Interviewer: What surface does this binder cover?

Designer: A stretch made mostly of beta strands on the eukaryotic small ribosomal subunit protein uS10, where hydrophobic side chains lie between charged ones. The 69-residue minibinder rests its first and third helices there. All structures and outcomes here are computed, not measured.

Interviewer: The target sequence is: MAYVKKDKATPLEKQTVRVTISSRNPKAAESVTSTFLSRAREEKVTVRGPVRLPTRTLKITTRKTPCGNGTNTWDTFELKIYKRIMDLEAPADKVKTISGFIIDPGVHVAITIPDRS

The starting binder is: SEDERILRALRRVIRAVRRNLRRSPEAARRAGYRIVEEFVEENREYIEDPPVIAEQIREIVERVIERDQ

This is the structural model for those sequences.
Amino acid sequence: MAYVKKDKATPLEKQTVRVTISSRNPKAAESVTSTFLSRAREEKVTVRGPVRLPTRTLKITTRKTPCGNGTNTWDTFELKIYKRIMDLEAPADKVKTISGFIIDPGVHVAITIPDRS
Amino acid sequence: SEDERILRALRRVIRAVRRNLRRSPEAARRAGYRIVEEFVEENREYIEDPPVIAEQIREIVERVIERDQ
Repeated sequence: MAYVKKDKATPLEKQTVRVTISSRNPKAAESVTSTFLSRAREEKVTVRGPVRLPTRTLKITTRKTPCGNGTNTWDTFELKIYKRIMDLEAPADKVKTISGFIIDPGVHVAITIPDRS
Repeated sequence: SEDERILRALRRVIRAVRRNLRRSPEAARRAGYRIVEEFVEENREYIEDPPVIAEQIREIVERVIERDQ
């Protein structure tokens, strides 16, 4: 029988975990951020942040079709992304507990470990 | 850069939607959404927030269709 490679997770070891909350809706992003903070406090987890990152705004201005008979007009389309980050000092199983709620539609949550990309 | 990739995709989407609106709103939507799907698949590793960006580009597709049809 071959020696089985030890493939242990370390779920009880505290680690820094970064939670990134992104949305097109600032109210939804703030709501999810508040829920994370409340749950982290309930679990007695050290929290750094939240930090509001600068809103990403991307704009494109295009002319309407050149075949128009009327006024030359411009279309402006923009993308806005509202982003917040926070860091948690917690073992992996507590992070799972903190993140175990229904996230508002249109909000994206990314949980990363800063030591490894 | 990431911004450049997003802006390039958005230009492609707007152009494709306007081109296909001559056929129908459904053709325009299909063309726009296809480009969004390709963008996400090709750029997932280069884009920080692919699902959020994709959702917004799809919304722009709907706005272009609504205003231009």

In binder helix 3, V64 rests against target F77. What does V64->Y do?

Designer: Predicted binding is reduced, and the mutant has no reliably modelled position on the target. Tyrosine may be too large to fit beside F77.

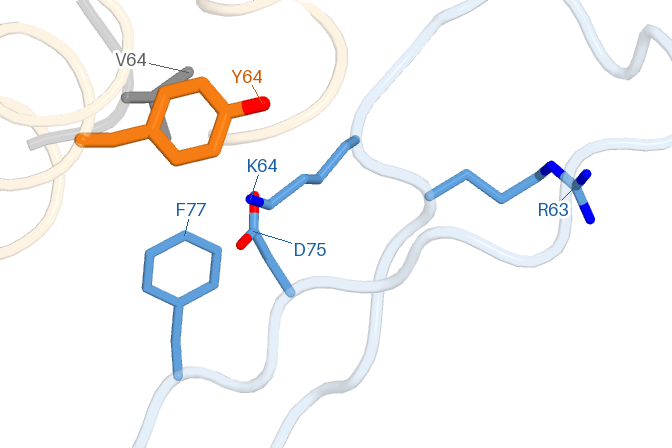
Binder change V64->Y, with the old side chain gray, the new one orange, and target R63, K64, D75 and F77 blue. In every panel, a dashed line is a polar contact in that particular model; the text follows the consensus of the predictions, so the two can differ.

Interviewer: In helix 1, binder I6 lies against target L58. What about I6->F?

Designer: That reduces predicted binding. The placement of the binder becomes uncertain, so I can only suggest that a rigid ring fits against L58 less well than isoleucine does.

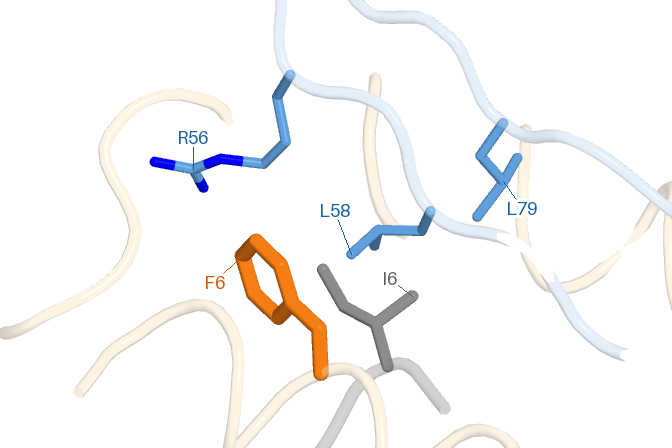
Binder change I6->F, with target R56, L58 and L79.

Interviewer: Binder I53, in helix 3, contacts target I81. How does I53->V fare?

Designer: Predicted binding is essentially unchanged, so the starting design remains the current lead. The shorter valine only grazes target L79 and I81, which suggests that some packing here can be spared.

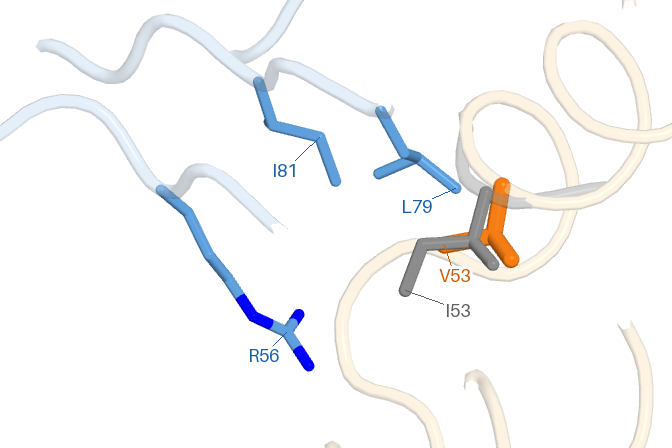
Binder change I53->V, with target R56, L79 and I81.

Interviewer: One mutant combines I6->W and I14->V in helix 1, where the old residues touch target L58 and F77 respectively. What happens?

Designer: Predicted binding is reduced, with no dependable arrangement of the complex. Another large ring at binder position 6 is a plausible cause, but shortening I14 could also cost contact with F77. The effects can't be separated.

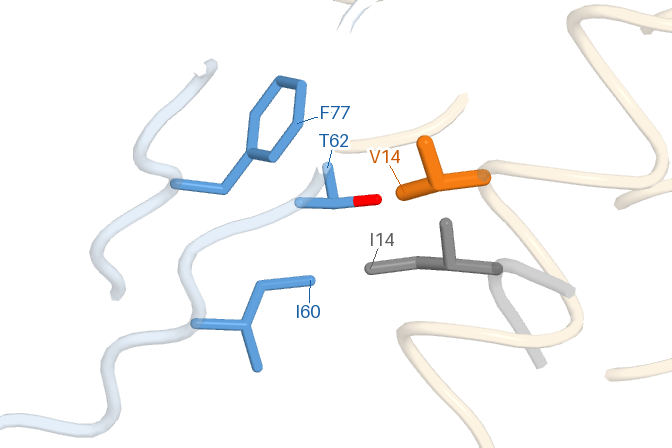
Binder change I14->V, with target I60, T62 and F77.

Interviewer: Binder V52, early in helix 3, sits against target S22, S23 and H108. And V52->Y?

Designer: It lowers predicted binding and leaves the docking in doubt. A site that accommodates a compact valine may lack room for tyrosine.

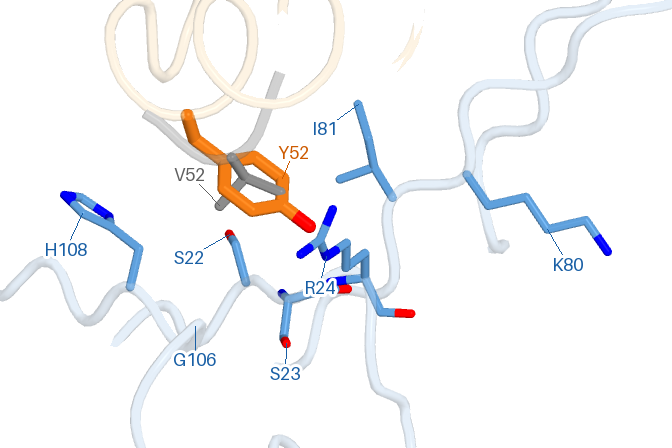
Binder change V52->Y, with target residues including S22, S23, R24 and H108.

Interviewer: Binder R11, in helix 1, leans on target I60. What comes of R11->T?

Designer: Predicted binding stays about the same. Threonine also reaches I60, so this contact probably needs neither the charge nor the length of arginine.

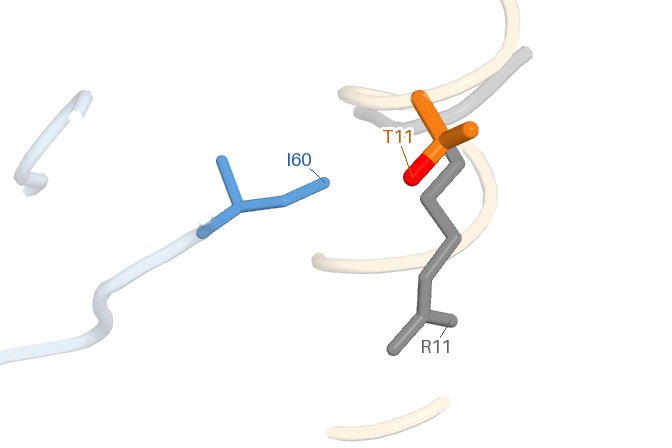
Binder change R11->T, with target I60.

Interviewer: Near the start of helix 3, binder P51 meets target H108. What does P51->V do?

Designer: It makes no appreciable difference to predicted binding. Valine keeps the H108 contact, apparently serving as another small nonpolar surface. Elsewhere, binder R18 loses its hydrogen bond to target T62, while binder D68 is no longer close to the like-charged target D75. Those shifts may offset each other.

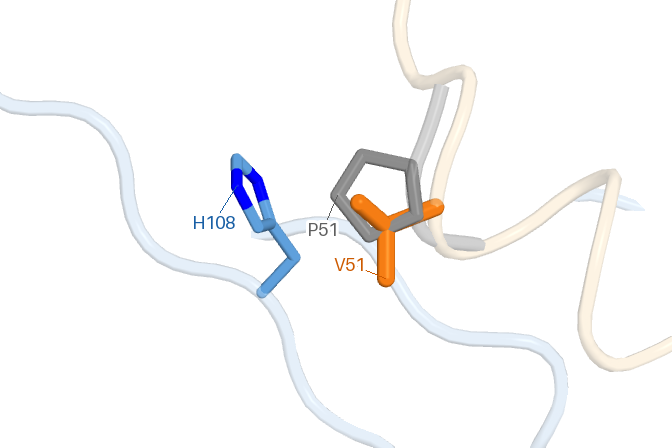
Binder change P51->V, with target H108.

Interviewer: In helix 3, binder Q56 contacts target R24 and L79 and hydrogen-bonds to the K80 backbone, while binder R63 just brushes target E78. What about Q56->D with R63->E?

Designer: Together they leave predicted binding about level. D56 still contacts R24 and L79, exchanging the backbone bond for a salt bridge to R24. E63 lies against target F77, and binder R67 gains a hydrogen bond to the backbone of target T76. The gains may only repay the lost bond and the cost of drawing charges out of water.

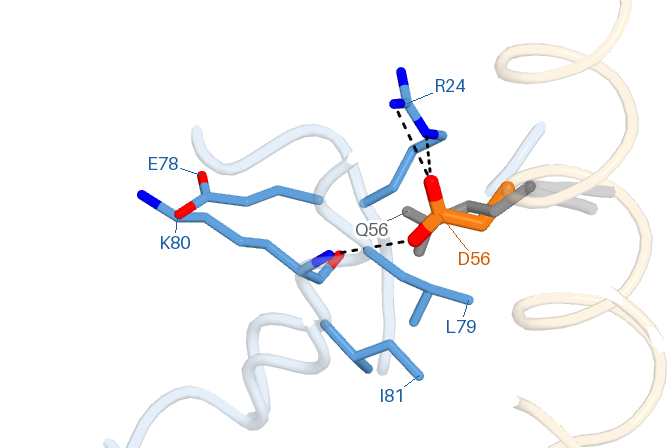
Binder change Q56->D, with target R24, E78, L79, K80 and I81.

Interviewer: Binder R44 is in a loop and makes no lasting target contact. How does R44->E turn out?

Designer: Predicted binding is effectively unchanged. Glutamate doesn't engage the target either, which probably explains why the charge reversal is tolerated. Binder R18 loses its hydrogen bond to the backbone of target R63, at no evident cost.

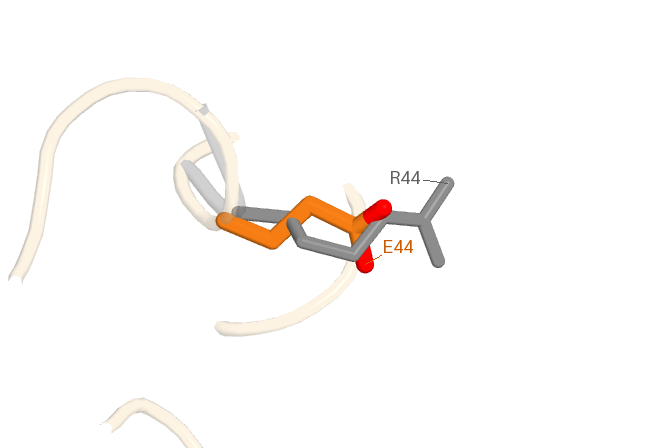
Binder change R44->E, with the old binder overlaid on the new pose and no target residue near enough to draw.

Interviewer: Binder L7, in helix 1, only skims target L58, K59 and I60. What follows from L7->K?

Designer: Predicted binding is improved, and this mutant becomes the current lead. Lysine settles against L58 and I60. Although it is charged, its long hydrocarbon stem can cover nonpolar side chains while its tip stays in water, and that may be the advantage here.

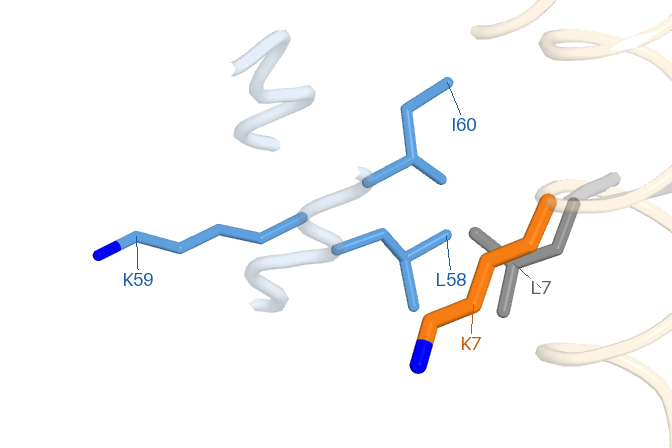
Binder change L7->K, with target L58, K59 and I60.

Interviewer: Binder P50, at the start of helix 3, has no persistent contact with the target. What does P50->L do on top of K7?

Designer: It improves predicted binding, so the current lead now carries K7 and L50. Leucine makes no lasting contact itself, but binder D49 now packs against target I81, and binder I57 against target L79. The benefit looks indirect: replacing proline may let the end of the helix seat differently.

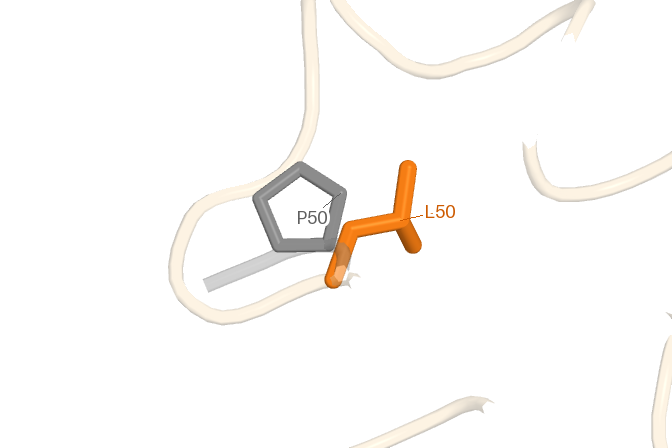
Binder change P50->L, with no target residue near enough to draw.

Interviewer: Binder E55, in helix 3, lightly touches target G106. And E55->D?

Designer: Predicted binding holds steady, and E55 stays. The shorter aspartate loses that touch, which seems to contribute little.

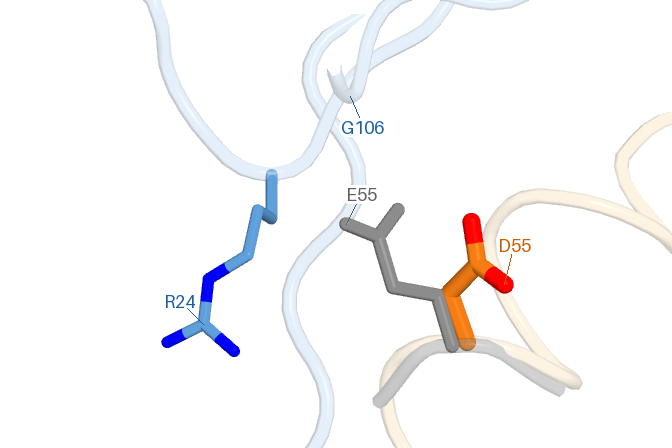
Binder change E55->D, with target R24 and G106.

Interviewer: In the same helix, binder Q56 still contacts target R24, L79 and the K80 backbone, and binder I57 touches L79. What about Q56->Y with I57->M?

Designer: Predicted binding is improved, and both changes enter the current lead. Y56 lies against R24 and L79 and hydrogen-bonds to the backbone of target E78 instead of K80. M57 has no stable target contact. Some packing disappears, namely binder L10 with target L79, binder V52 with target S23, and binder E59 with target R24. A tyrosine ring could suit both the flat arginine group and the leucine, but neither change appears alone, so the credit belongs to the pair.

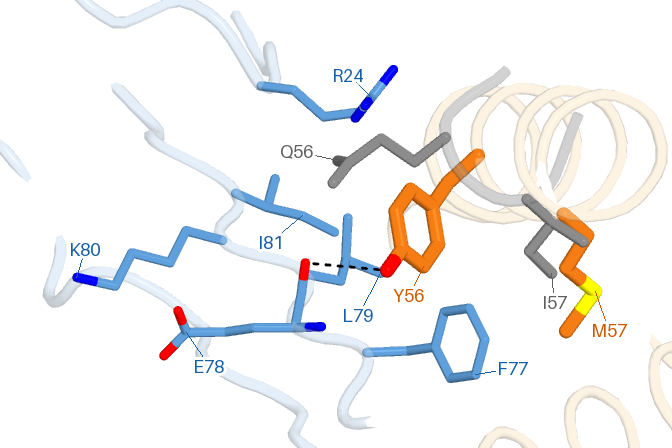
Binder changes Q56->Y and I57->M, with target residues including R24, E78, L79 and K80.

Interviewer: Binder K7 spans target L58 and I60. What happens in this background with K7->L, which restores the original residue?

Designer: Predicted binding is reduced, so lysine stays. Leucine contacts L58 but no longer packs against I60, supporting the idea that reaching both is what helps.

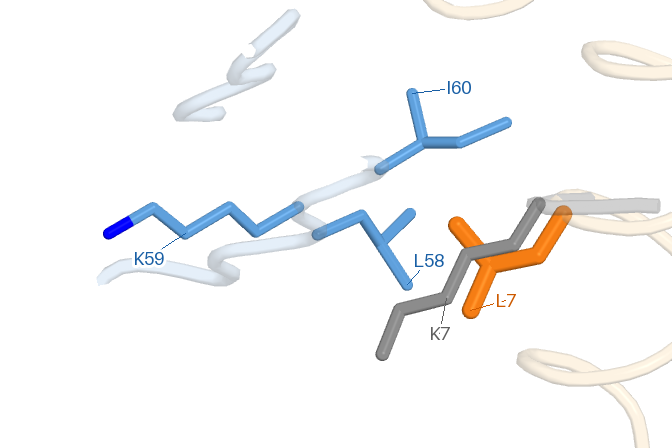
Binder change K7->L, with target L58, K59 and I60.

Interviewer: Binder L10, in helix 1, rests on target I60. How does L10->W fare?

Designer: Predicted binding is much the same, and the current lead keeps leucine. Tryptophan spreads over target L58, I60, F77 and L79, and binder R63 gains a hydrogen bond to the backbone of target T76. However, binder I53 loses its packing with target I81. The ring may gain contact locally at the expense of fit elsewhere.

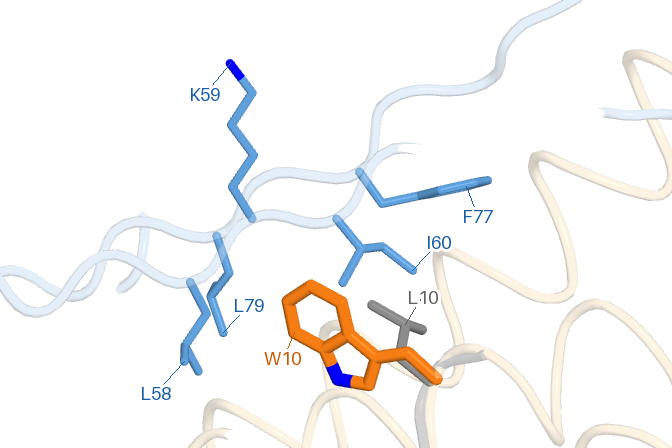
Binder change L10->W, with target L58, K59, I60, F77 and L79.

Interviewer: Binder V64, in helix 3, still meets target F77. What does V64->I give?

Designer: Predicted binding is about unchanged, so valine remains. Isoleucine makes only a glancing contact with F77. Taken with the tyrosine mutant, this suggests that the site accepts a modest aliphatic side chain but gains nothing from extra bulk.

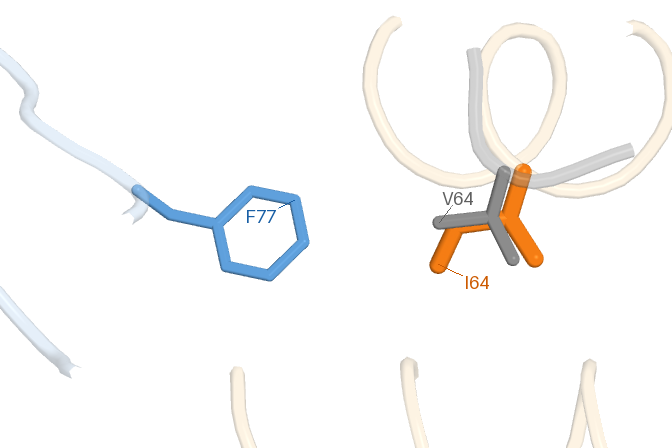
Binder change V64->I, with target F77.

Interviewer: Which design comes out best overall?

Designer: The one carrying L7->K, P50->L, Q56->Y and I57->M. Its predicted binding is greatly improved over the start, and its interface is modelled with confidence.

Its sequence is: SEDERIKRALRRVIRAVRRNLRRSPEAARRAGYRIVEEFVEENREYIEDLPVIAEYMREIVERVIERDQ

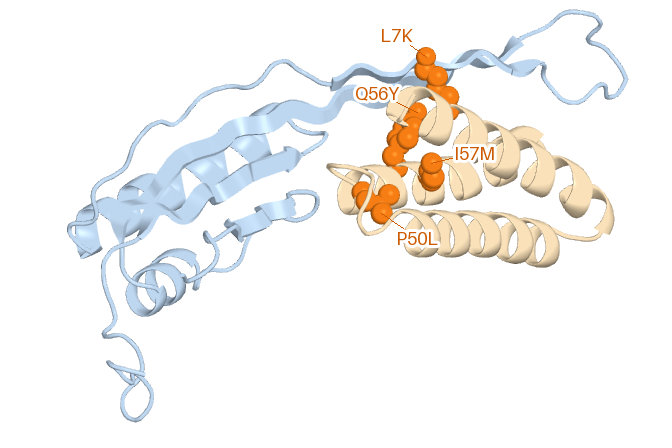
The whole final complex, with the target pale blue, the binder pale orange, and side chains that differ from the start as orange spheres.

Interviewer: What does this target want from a binder?

Designer: The predictions favor mostly aliphatic side chains over its hydrophobic strands. From binder helix 1, I6, K7, L10 and R11 cover target L58 and I60, with lysine preferred to leucine at position 7 and threonine tolerated at 11. Binder I14, I60 and V64 gather around target F77, binder V52 and I53 cover target I81, and binder P51 meets target H108.

Around that core, the modelled charges are complementary. Binder E2, D3 and D49 pair with target R56, binder E48 and D49 with target K83, binder E59 with target R24, and binder R18 with target D75, though no mutant replaces those binder residues. In helix 3, the predictions also favor leucine over proline at 50, and tyrosine at 56, against target R24 and L79, together with methionine at 57.

They argue against aromatic bulk at binder positions 6, 52 and 64, where isoleucine or valine does better. Nor do they reward added contact for its own sake: tryptophan at 10 touches more of the target without improving predicted binding.